# Nanobody mutants against shikimate kinase

The starting design is a 120-residue nanobody (VHH), modelled with all three CDR loops against a patch of helix, strand and loop on shikimate kinase from Bacilli. All structures and binding outcomes here are computed predictions, not measurements.

Target sequence: MVKVLLTGMSGVGKSTILKQISKSYSHSIDLDYDGWIHMDDMSNDRKMDTNRIINYIQKYNDEDIFFSGTTINQKEIYPYLDFIITLTAPIEIMHERILSRENNSFGKSNHDWEKIKNDKREFEQLIMKSSDFVISTDKIANDIVDEIYNRVGLNNNNL

Starting design: EVQLVESGGGVVQPGRSLRLSCAASGFGFIFRTFHWVRQAPGKGLEWIGNIGYDGNTNYNPSLKSLVTISRDDSTNTLYLQMNSLRAEDTAIYYCARSTLLSSIEGIRYWGKGTLVTVSS

A model of the two together, with the target as the first chain:
Amino acid sequence: MVKVLLTGMSGVGKSTILKQISKSYSHSIDLDYDGWIHMDDMSNDRKMDTNRIINYIQKYNDEDIFFSGTTINQKEIYPYLDFIITLTAPIEIMHERILSRENNSFGKSNHDWEKIKNDKREFEQLIMKSSDFVISTDKIANDIVDEIYNRVGLNNNNL
Amino acid sequence: EVQLVESGGGVVQPGRSLRLSCAASGFGFIFRTFHWVRQAPGKGLEWIGNIGYDGNTNYNPSLKSLVTISRDDSTNTLYLQMNSLRAEDTAIYYCARSTLLSSIEGIRYWGKGTLVTVSS
């Protein structure tokens, strides 16, 4: 059984890839929704509810679990995960995806977009260095998902 | 690709010490839990112990005084120090990788093993 985090900058396609995975795996959790991430007053930044995530992993320990999300405290859950995968994309592709998505308005304002660009410049390399794999999302979703499955040992089409 | 490769096995006399190594590649070593497990001829798997990302170790109580597990995050290498070896310590020794919540039965990532033979 495998426990995976899909992480990366806003606009790399985490939610799209997780939605595709959710067609085959019932334990697919987008951390941006349903209260998994909260604003932390101390750091003035978003943080994962690590206790809730660890309890979820423990409850479904015999099952495959996929999370998607990016926060300043995400390394706190890394010891409970089998794989951390950074999704990346060229900045132009990220912007196009942010402007076209309908389920998340973050990044559409100039202020939000400047934050995303700054975060890519400052944090993407740190996330990539601490992850097990880096996968580019400048290709079709099925190919990305197949690569994820192959890398984590979930090759359902393996003959 | 996740790889774990054990080394340091061989024939050793009773009462001697032996240090096994496990070289890891293809994944982020720092955040993982590692185990040593052995299988004596004709026997099932016997868990020796583990070491977490924070350096905390846990040992099979029957082996605790005889073994020490350590890790070197700078070389991505796991170690098993065994002291006062006995004939019953003859086994294939495996290193394995898990999460903090994995049971030994749920471990998916194993080395090929290294044979230790304790013989006079």

Numbering runs sequentially along each chain, not by an antibody scheme, and residues belong to the binder unless marked as the target's.

In CDR1, the G28 backbone hydrogen-bonds to target D132 and F31 rests against target K75 and Y78. R32 forms a salt bridge with target D132 and a hydrogen bond to the backbone of target D82. Y53 of CDR2 touches target P79.

In CDR3, R97 and R108 hydrogen-bond to the target backbone at D82 and G153, respectively. T99 and L100 lie along target residues P79 to D82, and L101 reaches the helix carrying target I57 and Q58. Framework V2 and CDR3 Y109 both meet target F83.

Each mutant is made from, and compared with, the template: the best design so far, initially the starting design.

1. The binder with L100N is predicted to underperform the template. L100 lies against target P79 and Y80 and shares a backbone hydrogen bond with that proline. With the short, polar asparagine, the model finds no reliable placement for the binder, so the contacts leave the cause open.

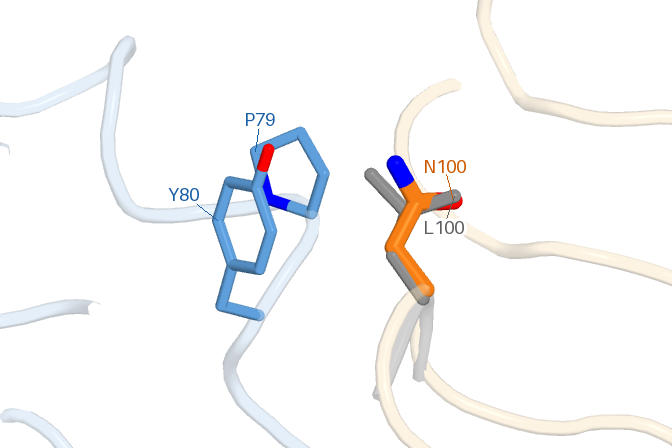
L100N beside target P79 and Y80, with the old side chain in gray, the new one in orange and target residues in blue. In every panel, a dashed line is a polar contact in that particular model; the text counts only contacts that most of the models share.

2. The predicted affinity of the F31T mutant comes out far behind the template's. The F31 ring lies against target K75 and Y78, and the mutant has no dependable pose. Threonine is probably too small to cover this helical surface as an aromatic ring does.

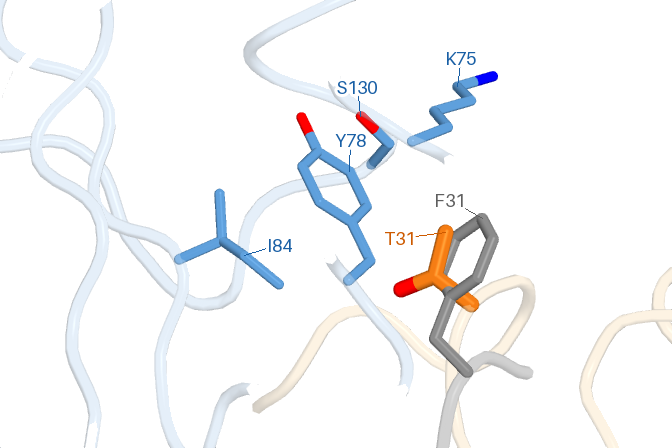
F31T with target K75, Y78, I84 and S130.

3. With L100Q, binding holds about steady, per the model, and the template is kept. Glutamine retains the backbone hydrogen bond to target P79 and the contacts with target P79 and Y80. A polar end is thus tolerated, perhaps because glutamine's extra methylene lets it lie along these rings more easily than asparagine.

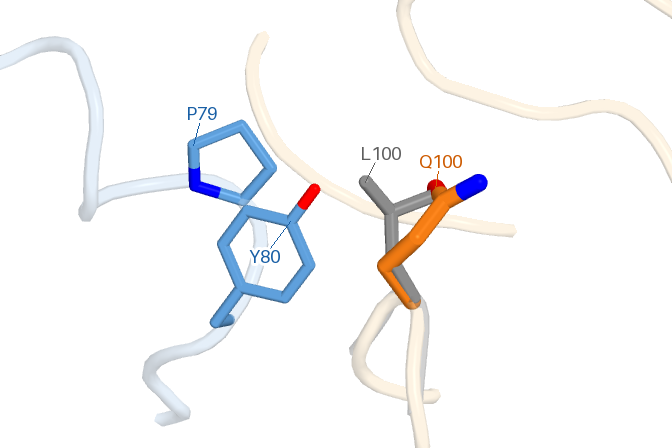
L100Q with target P79 and Y80.

4. Once F27Y is introduced, binding is expected to decrease sharply. F27, in CDR1, only grazes target D132, yet adding a hydroxyl leaves the binder without a convincing pose. So slight a contact does not explain the loss.

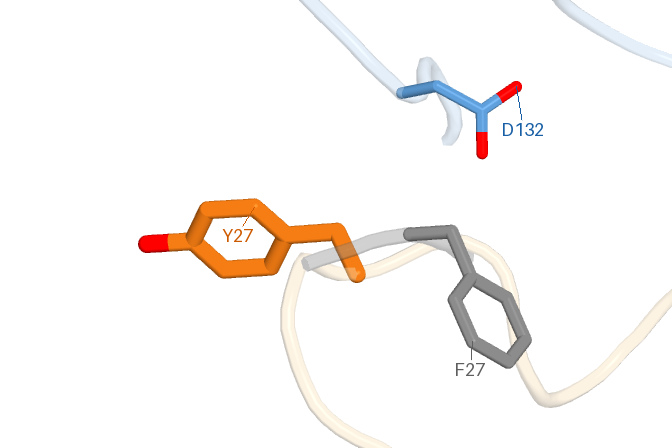
F27Y near target D132, overlaid on the template's pose.

5. Predicted affinity for R32T is severely compromised. Arginine ties CDR1 to the carboxylate of target D132 and the backbone of target D82, whereas the mutant cannot be placed reliably. Threonine is short and uncharged, so the missing salt bridge is a likely cause.

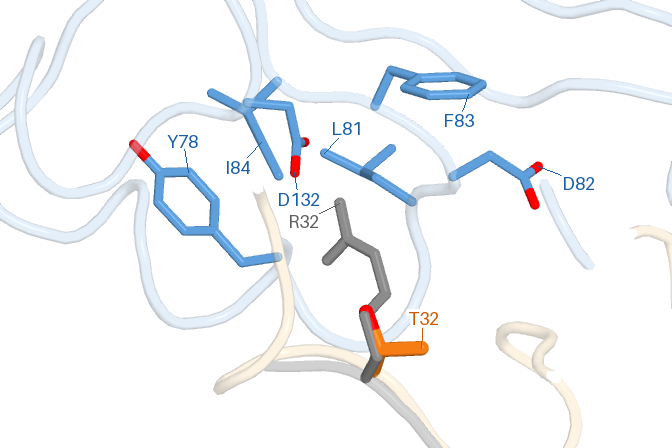
R32T overlaid on the template's pose, with target residues including D82, F83 and D132.

6. Under Y53W and L101E, modelled affinity goes down steeply. In the template, Y53 touches target P79 and L101 nestles among target I57, Q58 and Y80; the mutant has no settled pose. A carboxylate may suit that largely nonpolar site poorly, and tryptophan may be too bulky beside the proline, but the effects cannot be separated.

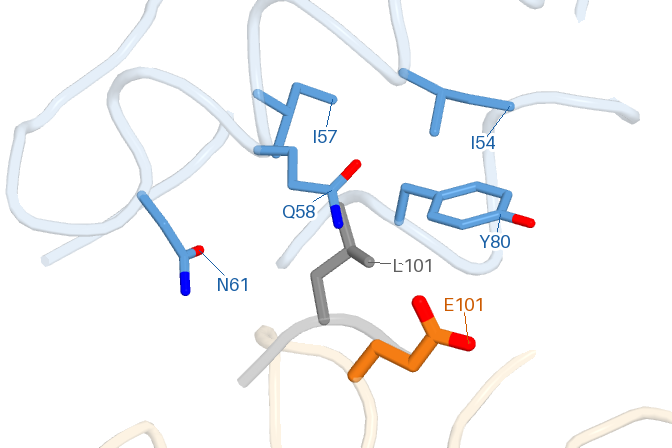
L101E overlaid on the template's pose, with target I54, I57, Q58, N61 and Y80.

7. The binder with L100W is predicted to fall far short of the template. Leucine fits against target P79 and Y80, while tryptophan yields no trustworthy complex. The large indole may crowd the site and keep the backbone from reaching its hydrogen bond with target P79.

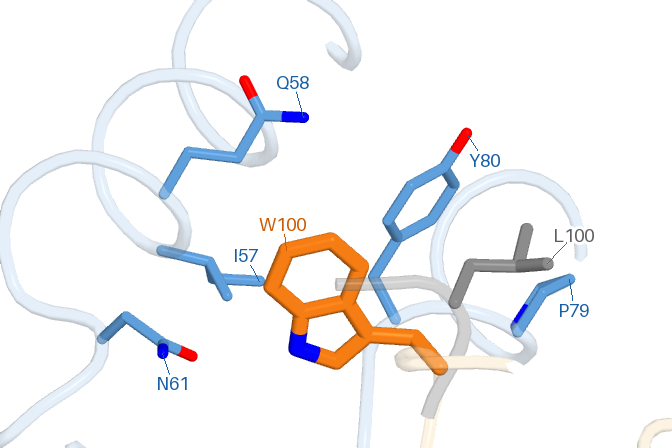
L100W with target I57, Q58, N61, P79 and Y80.

8. With F31R and L101N, computed affinity comes out far behind the template's. F31 lies on target K75 and Y78, and L101 on target I57, Q58 and Y80. Making both polar leaves no clear binding pose, plausibly through lost hydrophobic contact, though neither mutation can be singled out.

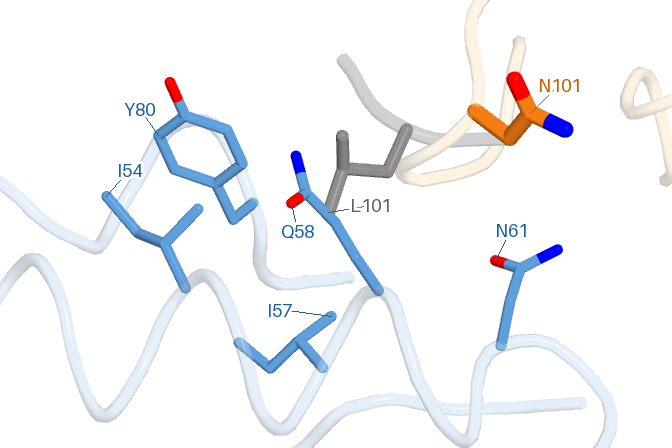
L101N with target I54, I57, Q58, N61 and Y80.

9. With G28A and L100G, binding stays roughly level, per the model, and neither is carried forward. The backbone hydrogen bonds to target D132 and P79 both survive. Glycine gives up leucine's side-chain contacts with target P79 and Y80, and F31 loses touch with target K75. This suggests that the backbone does much of the work at position 100, although A28 could be offsetting a loss.

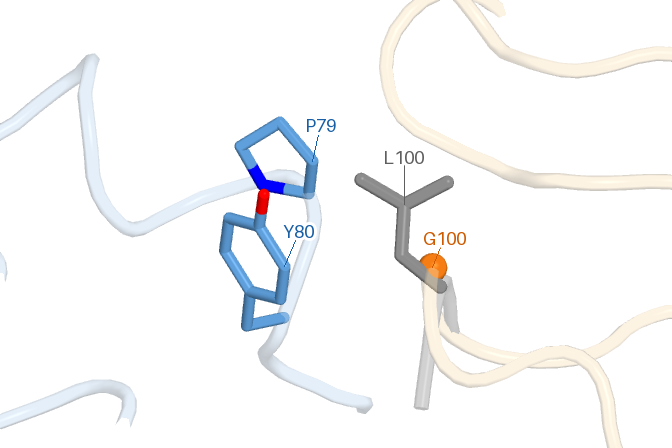
L100G with target P79 and Y80.

10. Once L101H and R108M are made, binding is expected to decrease greatly. Histidine brings a polar ring to leucine's site among target I57, Q58 and Y80, and methionine cannot donate arginine's hydrogen bond to the backbone of target G153. Either change could account for the lack of a reliable pose.

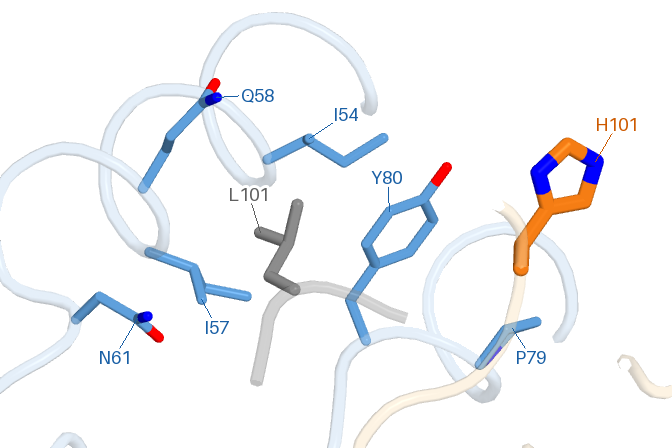
L101H overlaid on the template's pose, with target residues including I57, Q58, N61 and Y80.

11. Predicted affinity for R32L with T99A is badly compromised. Leucine cannot make arginine's polar bonds to target D82 and D132, and alanine offers less surface where T99 meets target Y80, L81 and D82. No convincing complex emerges. Given R32T, the lost charge may be enough, leaving the cost of T99A unknown.

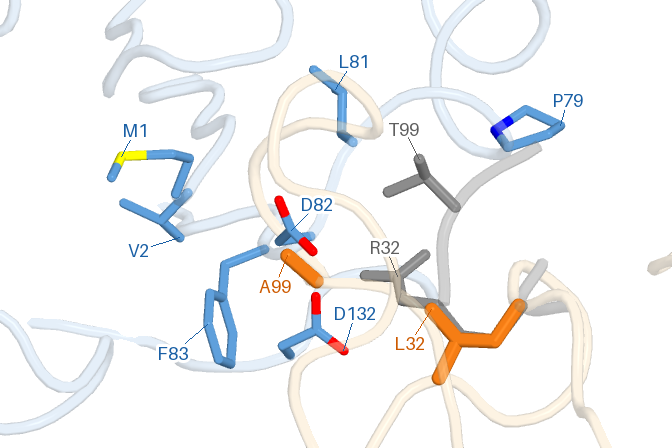
R32L and T99A overlaid on the template's pose, with target residues including L81, D82 and D132.

12. Under G28I and R32L, modelled affinity goes down sharply. G28 and R32 both engage target D132 in the template, and the mutant's placement is uncertain. Position 32 again loses its charge, so whether isoleucine also disturbs the backbone hydrogen bond at 28 is unclear.

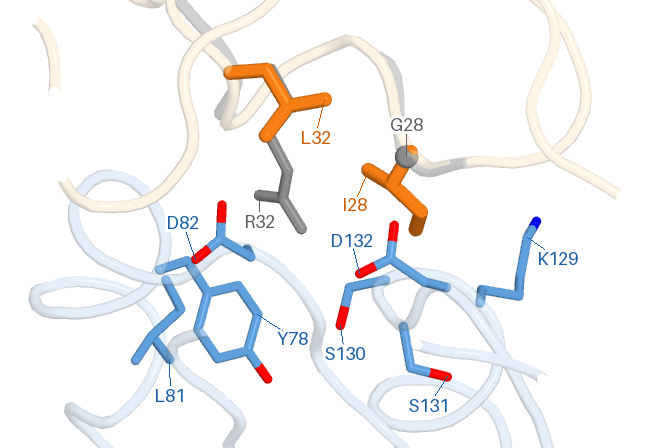
G28I and R32L overlaid on the template's pose, with target residues including D82, S130, S131 and D132.

13. The binder with F31Y and Y53P is predicted to outbind the template, and both mutations are carried forward. Y31 stays against target Y78 and trades contact with target K75 for target S130, while P53 still touches target P79. Tyrosine keeps the ring and adds a polar tip that may suit the serine, and proline may stiffen CDR2. The gain belongs to the pair.

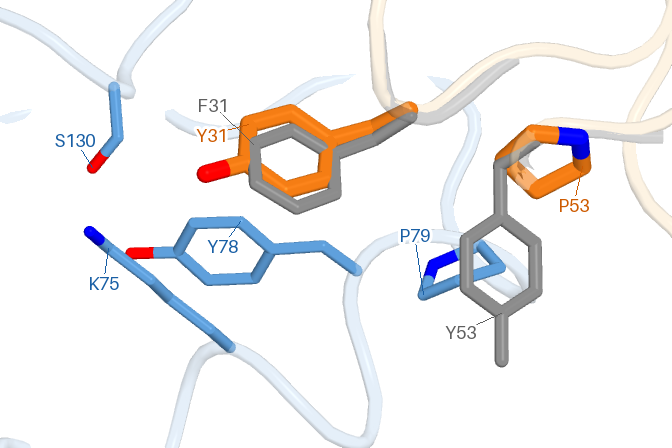
F31Y and Y53P with target K75, Y78, P79 and S130.

14. The predicted affinity of the R32K mutant comes out ahead, making it the new template. Lysine keeps the salt bridge to target D132 but drops the hydrogen bond to target D82, and Y31 loses contact with target S130. These losses do not explain the gain. Alongside the threonine and leucine mutants, however, the result suggests that positive charge is what position 32 needs.

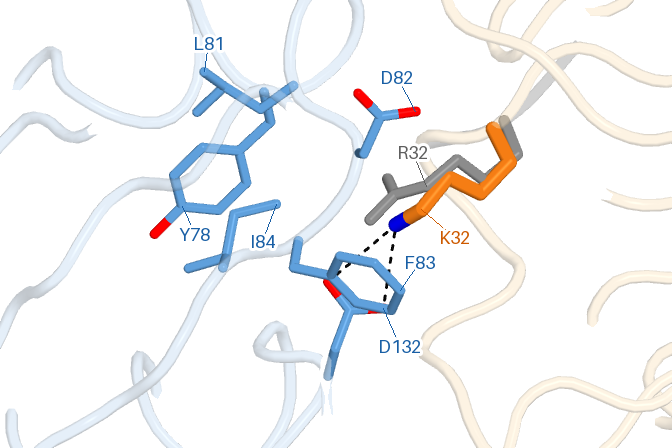
R32K with target Y78, L81, D82, F83, I84 and D132.

15. With L101R, binding drops, per the model. Arginine still touches target Y80 but loses leucine's contacts with target I57 and Q58 and the backbone hydrogen bond to target N61. R108 also loses a contact with target M1. The long, charged side chain seems to fit between these helices less well than leucine.

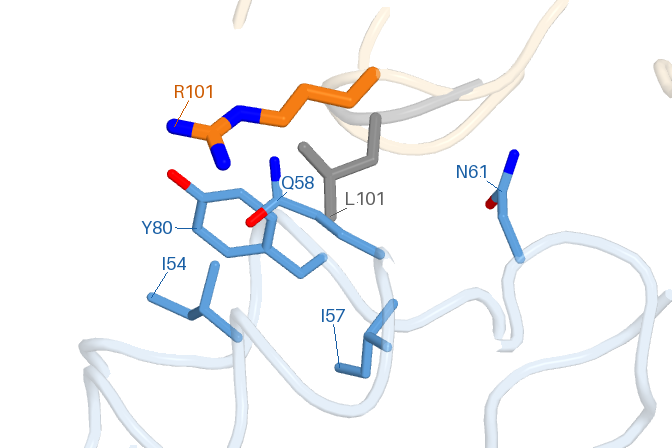
L101R with target I54, I57, Q58, N61 and Y80.

16. Once T33S and L100G are introduced, binding is expected to fall far below the template's. T33, in CDR1, has no consistent target contact, while L100 lies on target P79 and Y80; the mutant has no dependable pose. L100G is tolerated in mutant 9, so T33 may support the loop's shape. That comparison is loose, since mutant 9 also carries G28A and comes from an earlier template.

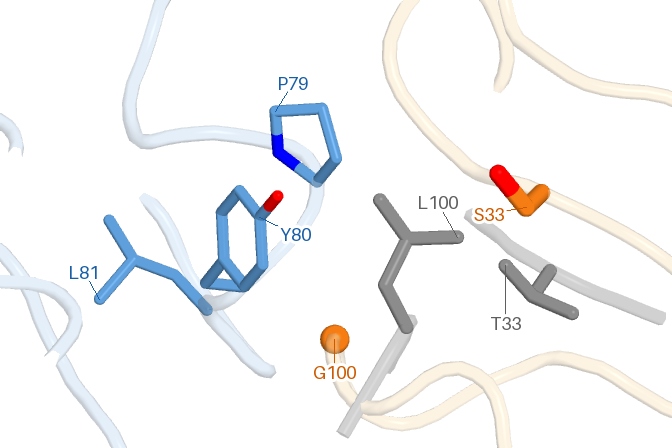
T33S and L100G with target P79, Y80 and L81.

17. Predicted affinity for G28Y with R97L is heavily compromised. Tyrosine adds bulk where the G28 backbone bonds to target D132, and leucine cannot make the hydrogen bond from R97 to the backbone of target D82. The model cannot place the binder with confidence, and either mutation may be responsible.

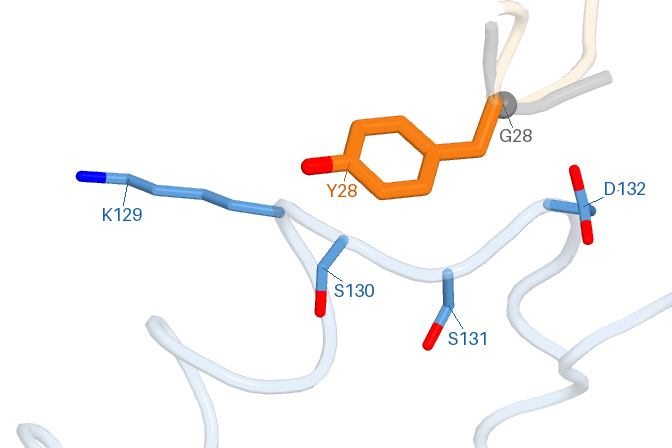
G28Y with target K129, S130, S131 and D132.

18. Under G28A and G52D, modelled affinity goes up, and both mutations are kept. A28 retains the backbone hydrogen bond to target D132, F27 now settles against that aspartate, and Y31 regains target S130. Position 52, in CDR2, makes no consistent target contact before or after. CDR1 may be seated better, but neither mutation is tested alone.

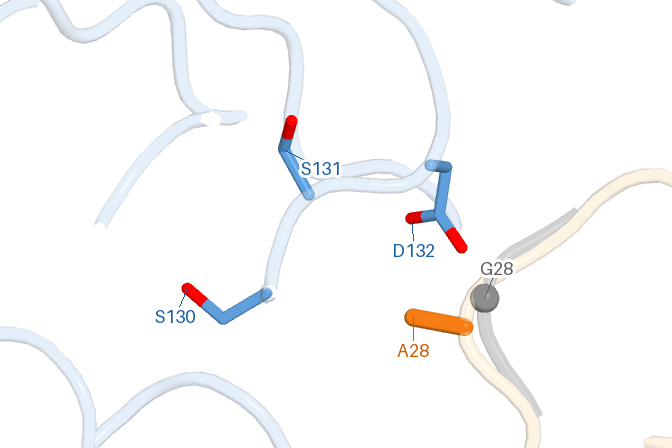
G28A with target S130, S131 and D132.

Mutant 18 is the best design overall, carrying G28A, F31Y, R32K, G52D and Y53P, with CDR3 unchanged. Its predicted binding is far better than the starting design's, and its interface is modelled with moderate confidence.

Final design: EVQLVESGGGVVQPGRSLRLSCAASGFAFIYKTFHWVRQAPGKGLEWIGNIDPDGNTNYNPSLKSLVTISRDDSTNTLYLQMNSLRAEDTAIYYCARSTLLSSIEGIRYWGKGTLVTVSS

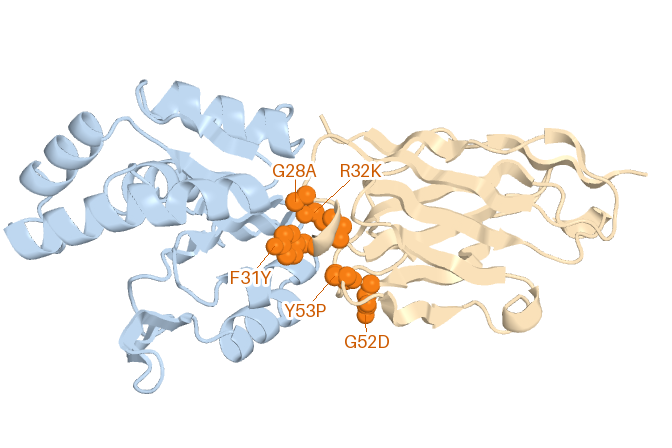
The final complex, with the target in pale blue, the binder in pale orange and side chains that differ from the start as orange spheres.

Against this target, the predictions favor a CDR1 with a positive charge at 32 facing target D132, preferably lysine, and an aromatic ring at 31 against target Y78. They favor phenylalanine over tyrosine at 27 and accept glycine or alanine at 28. In CDR2, D52 and P53 are supported only as members of their pairs. In CDR3, they favor leucine at 101 among target I57, Q58 and Y80, and leucine or glutamine at 100, where the backbone bonds to target P79.

The predictions argue against threonine at 31, uncharged residues at 32, asparagine or tryptophan at 100, and polar or charged residues at 101. Bulky residues at 28 and changes to T33, R97, T99 or R108 appear only in double mutants with much weaker predicted binding, so the case for avoiding them is less certain.